# Minibinder variants against 2-deoxy-D-gluconate 3-dehydrogenase

The starting design was an 81-residue minibinder that sat against bacterial 2-deoxy-D-gluconate 3-dehydrogenase, or possibly a single domain of it. All structures and binding effects here were computed, and none was measured.

Target sequence: MPSYTASKHGVAGLTKILANEWAPHAITINAVAPGYIATANTQALRDDPERSGAILDRIPAGRWGAPEDIGGTVAFLCSPAATYLTGAVINVDGGWMAR

Starting binder: DYEELFDDFRDALRELIDELLESGIIGVVLRIANQNDDPDLIRRLADAFLEVIEEYSDKIEATMRIDDRRIVFFIERRRPQ

Predicted complex (target, then binder):
């Protein structure tokens, strides 16, 4: 099994364990897995034409994400609409993981 | 008494960060919503998060947003400069 795939299962498993343990205390726990987002942390990568181009070509949405793309999902998860949603890992990545 | 729960939270968070560092995953956002009427619970979760994050400060960047009913943890792999 590839290391990346095993790591993804690990994150999902840990999220589920935490969600199960804390649900009796009325606490929901979910993970959001962002894709490539244009932040200060990615500035050097985005400024490298070869590396940025290779990444961008692999994103099905054809663009870097913005912090706002993540923020909306987090706001939903924190809202009353999501009180029964726990133990999920949600990809917000422009389709990267669905490839 | 919630002490075992908080110990379990710290251990799980350490494992989560270790998995993040070993994989190609860029970052993880953990959302925790408290439907409980105990504001001390949110504070103690934030303290547990900060304790673990300090252990990894040279390897990750982390932020926390907190209000009276929820915490959002944003954990991202620190890129070499």

The binder's first strand paired with a target strand, with backbone hydrogen bonds from binder V29, R31 and A33 to target V32, N30 and T28. Binder Q35 continued the pairing to target A26. The binder's first helix lay along target V11, L14, L18, E21, W22 and H25, while its third strand reached target V74, C78 and N41.

## I32→L

With I32→L, the prediction was for essentially unchanged binding. This residue of the binder's first strand traded contact with target I29 for target I27, and binder L30 lost touch with target A31. Leucine matches isoleucine in size and hydrophobicity, which probably made it an even exchange. The starting design was kept.

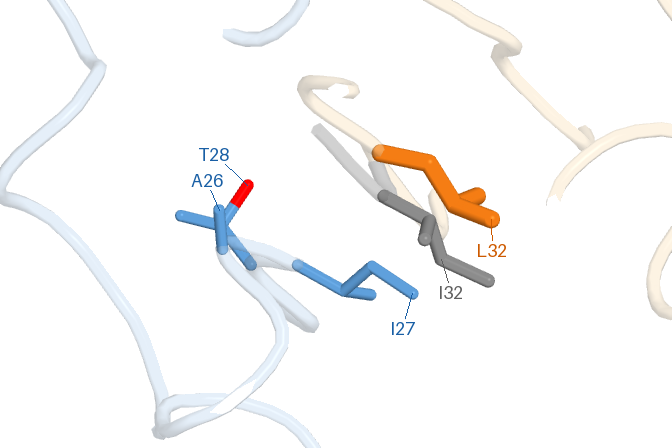
I32→L near target A26, I27 and T28, with the old binder overlaid on the new pose, the old side chain gray, the new one orange and target residues blue. Each close-up shows one of several predicted models, with close polar atoms joined by dashes; the description keeps to bonds found in a majority of the models.

## V29→F + R31→Y + L45→V

Predicted binding held steady against the starting design, which stayed in place. Binder F29 reached target P34 and I70. Binder Y31 lay against target V32, V74 and L77 but lacked the arginine's hydrogen bonds to target T28 and the backbone of L77 and C78. Both kept their strand pairing, and V45, on the binder's second helix, still met target W22. New hydrophobic contact may have offset the lost polar bonds.

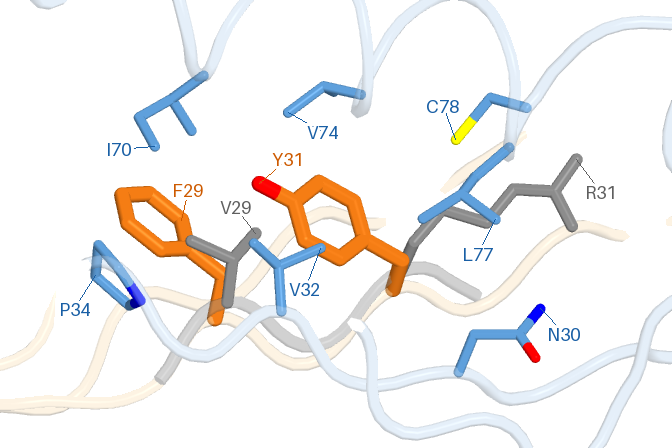
R31→Y and V29→F among target N30, V32, P34, I70, V74, L77 and C78.

## R31→W

In the R31→W variant, modelled recognition of the target was poorer, and the mutation was dropped. The arginine had bridged the target strand and the helix end at target L77 and C78. The tryptophan could not be placed reliably, so its contacts are unknown. Its rigid double ring may be too bulky here.

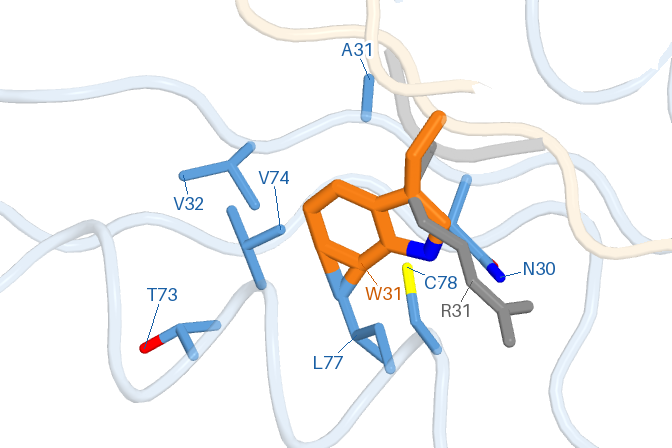
R31→W with target N30, A31, V32, V74, L77 and C78.

## R31→H + N36→R + E61→T

This variant was computed to be neutral for binding and was not adopted. Binder H31 kept the backbone bond to target N30 and contact with L77 and C78, but none of the arginine's other hydrogen bonds. Binder loop residue R36 rested against target A26, and T61, on the second strand, lost the glutamate's faint contact with target N41. The separate effects could not be read from this variant alone.

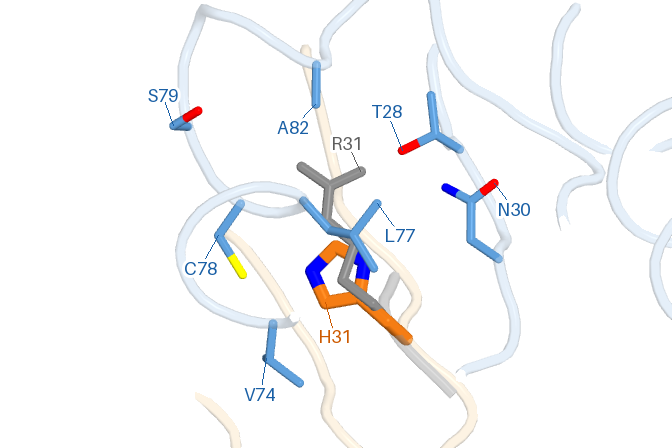
R31→H beside target T28, N30, L77 and C78.

## Y2→N

Introducing Y2→N made no real difference to predicted binding. The tyrosine, at the start of the binder's first helix, had leaned on target H25, which the asparagine only grazed. That ring contact apparently contributed little. The starting design remained the best design so far.

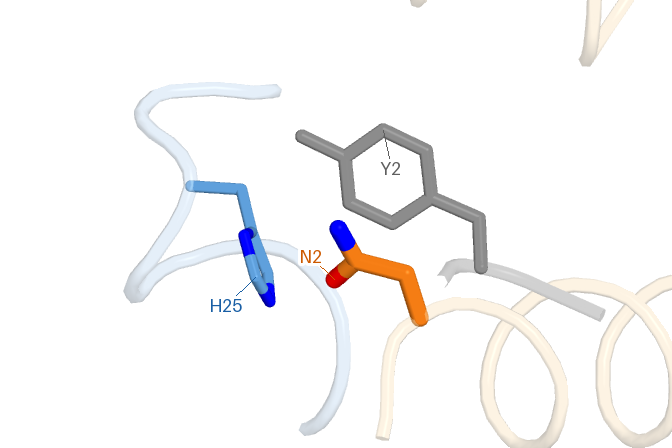
Y2→N next to target H25.

## R31→H

On its own, R31→H improved predicted binding and became the best design so far. The histidine gave up the arginine's hydrogen bonds to target T28 and C78 but kept those to the backbone of N30 and L77, and still nestled against L77 and C78. A compact polar ring may fit this site better than a long, flexible, charged chain. The L77 bond had been absent alongside N36→R + E61→T, a pair that seemingly masked the benefit.

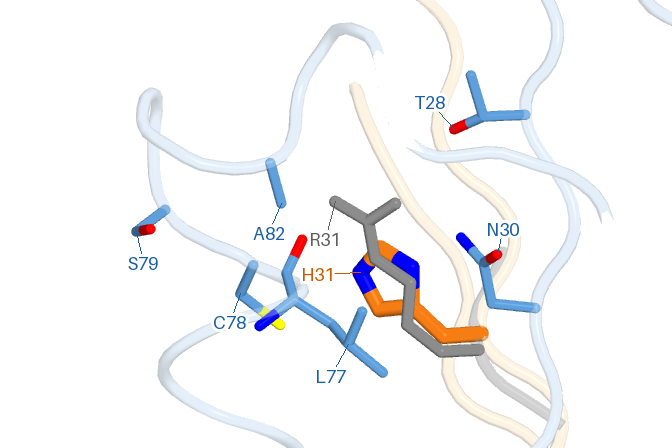
R31→H with target T28, N30, L77 and C78.

## L30→I + A33→G

In this variant, modelled recognition of the target was far better, and both mutations were carried forward. Binder I30 touched target A31, as the leucine had. Binder G33 kept its pairing with target T28 and added further backbone hydrogen bonding to it. Isoleucine's β-branching favors strands, and glycine may have let the backbones settle closer, but neither mutation was tested alone.

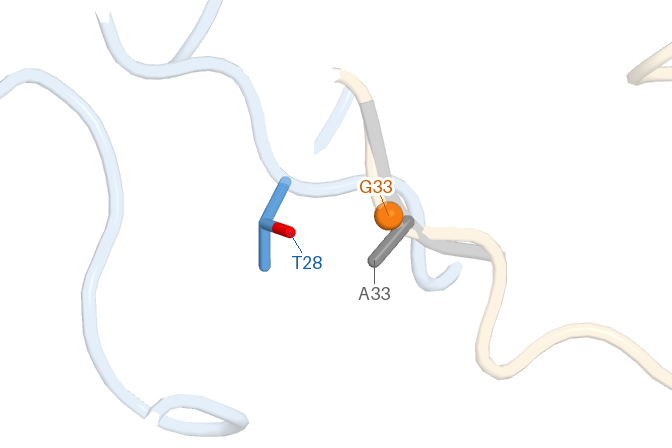
A33→G opposite target T28.

## F6→L + R79→Q

The computed effect was neutral, so the best design so far stood. L6, on the binder's first helix, met target W22 as the phenylalanine had, suggesting that an aromatic ring was not required. Near the binder's C-terminus, Q79 lost what had been only a glancing contact with target N41.

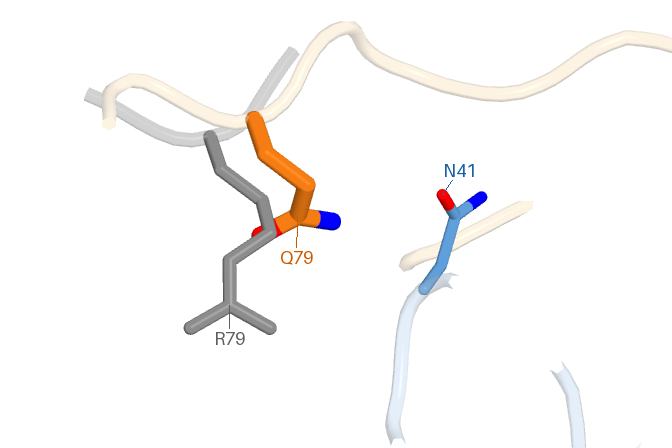
R79→Q near target N41.

## E22→K + L45→Y

With this pair, binding was predicted to weaken, and neither mutation was kept. Binder residue 22 had no lasting target contact with either charge. Binder Y45 met target I27 where the leucine had met W22. The binder also moved, with its D8 and F9 reaching target W22 and its F6 leaving it. The larger tyrosine may have crowded the helices, though the charge reversal could also have contributed.

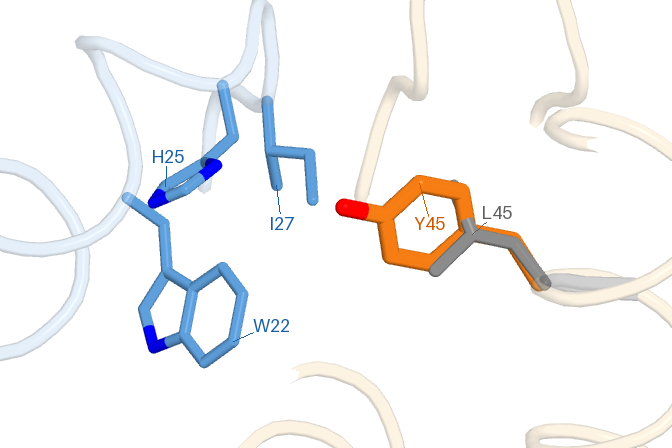
L45→Y near target W22, H25 and I27, with the old binder overlaid on the new pose.

## A12→M + Q35→M + R79→T

Predicted binding deteriorated sharply against the best design so far, and the variant was discarded. On the binder's first helix, A12 had touched only target L18, whereas M12 also reached W22 and I29. Binder M35 lost the glutamine's backbone bond to target A26 and its contact with T83, while T79 stayed marginal to target N41. The binder again changed position. Crowding at 12 and loss of the loop anchor at 35 are both plausible causes.

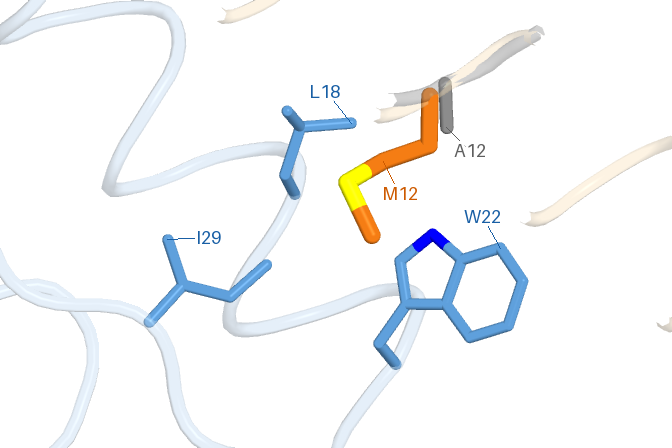
A12→M against target L18, W22 and I29, with the old binder overlaid on the new pose.

## E19→D + V29→I + R70→Q

Modelled recognition of the target was better, and this variant became the best design so far. Binder I29 kept its backbone bond to target V32 and gained contact with V74. On the first helix, the shorter D19 drew back from target G10. On the third strand, Q70 still touched target C78 but lost the arginine's bond to its backbone. Better hydrophobic filling at 29 could explain the gain, although no mutation was isolated.

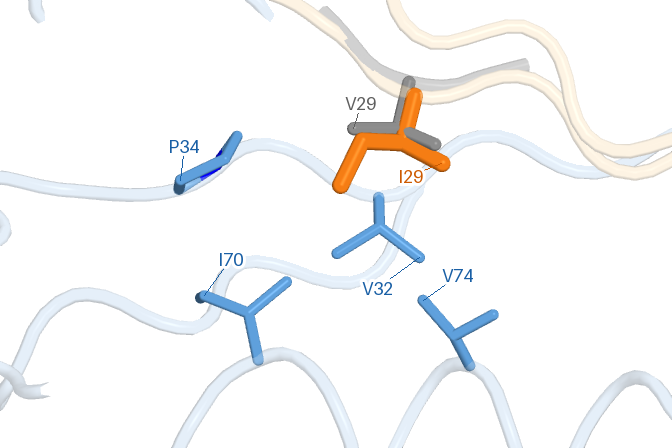
V29→I among target V32, P34, I70 and V74.

## I30→F + I32→W

This pair was computed to be strongly destabilizing for binding and was dropped. Binder F30 still met target A31, and W32 pressed against target W22, I27 and I29, where the isoleucine had made only light contact with the strand. Meanwhile binder F9 lost target L18, and binder L16 lost target V11. The large rings may have wedged the binder's helix away from the target.

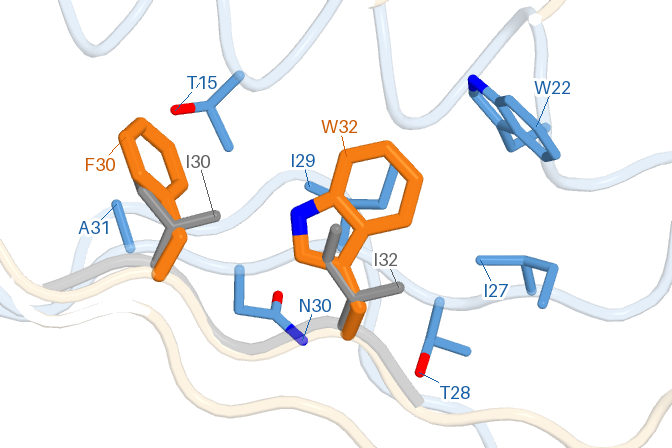
I32→W and I30→F with target W22, I27, I29 and A31.

## D19→E

Restoring glutamate with D19→E left predicted binding about the same, so the aspartate stayed. The binder's D19 had brushed target G10 and V11, and E19 brushed target S7 instead. This suggests that the earlier three-mutation gain came from position 29, position 70 or both.

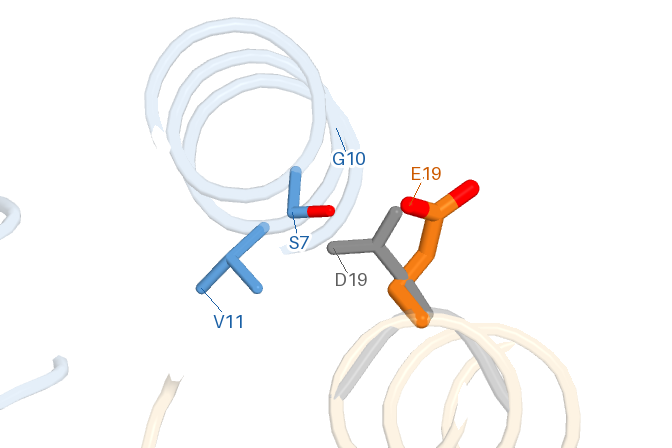
D19→E near target S7, G10 and V11.

## I32→R

Predicted binding fell far below that of the best design so far, and the mutation was rejected. The arginine only skimmed target A26 and I27, and the strand pairing slipped by two residues. Binder G27 and I29 now bonded to target V32 and N30, replacing binder I29 and H31. A charged side chain probably could not be accommodated against the hydrophobic target I27 and I29.

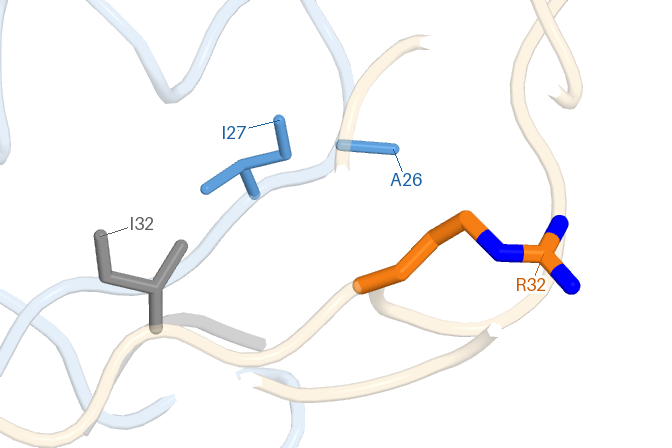
I32→R near target A26 and I27, with the old binder overlaid on the new pose.

## L16→M + R79→P

Modelled recognition of the target was intact but no better, and the variant was not adopted. M16, on the binder's first helix, covered target V11 and L14 as the leucine had. Binder P79 lost the contact and backbone-directed hydrogen bond that the arginine by then made with target N41, suggesting that this outlying link mattered little.

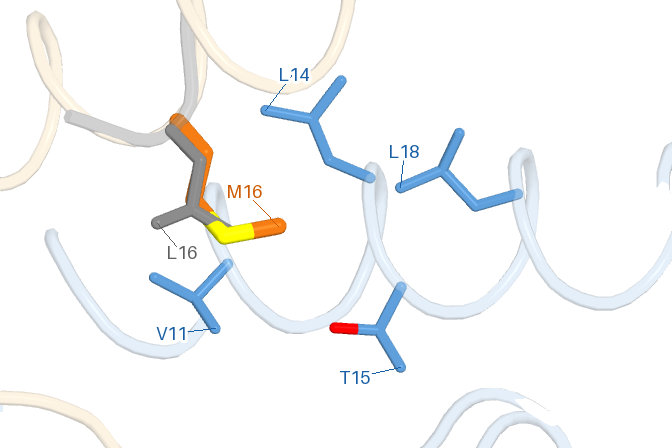
L16→M against target V11, L14, T15 and L18.

## A12→V

The computed effect of A12→V on binding was neutral, and the alanine stayed. Binder V12 kept contact with target L18 and added L14, while binder F9 gained target W22. There appeared to be room for a slightly larger side chain, but filling it brought no evident benefit.

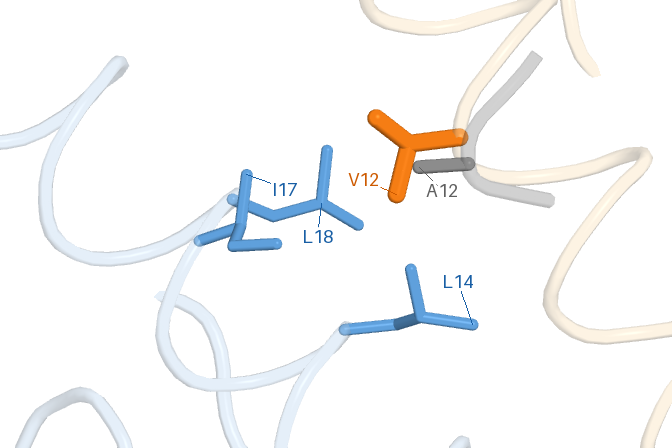
A12→V beside target L14, I17 and L18.

## The best design

The best design overall carried E19→D + V29→I + L30→I + R31→H + A33→G + R70→Q. It was predicted to bind far better than the starting design, with a confidently modelled interface.

Final binder: DYEELFDDFRDALRELIDDLLESGIIGVIIHIGNQNDDPDLIRRLADAFLEVIEEYSDKIEATMRIDDRQIVFFIERRRPQ

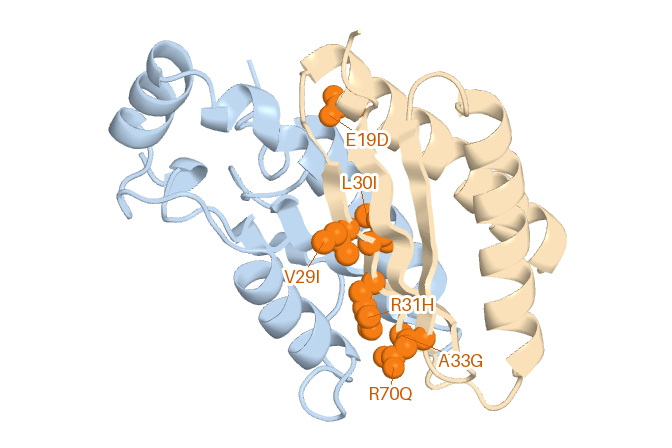
The final complex, with the target pale blue, the binder pale orange and side chains that differ from the start as orange spheres.

## What the target wants from a binder

The predictions favor a binder strand paired in register with target T28, N30 and V32, and continued by binder Q35 to target A26. Histidine was preferred at binder position 31, facing target L77 and C78, and was the only mutation to improve predicted binding alone. Isoleucine at 30 with glycine at 33 gave the largest gain. Isoleucine at 29, reaching target V74, and glutamine at 70 were favored as part of a group. Position 32 suited a medium aliphatic side chain, either isoleucine or leucine.

Against target V11, L14, L18 and W22, the predictions favor a hydrophobic helical face, with alanine or valine at binder position 12 and modest hydrophobic residues at 16 and 45. Binder positions 2, 19 and 79 tolerated the changes that tested them most directly.

The predictions argue against tryptophan at binder position 31 and arginine at 32. The combinations I30→F + I32→W, E22→K + L45→Y and A12→M + Q35→M + R79→T were also disfavored. Each added bulk within the interface, and extra contacts were no advantage when the strand or helix lost its seating.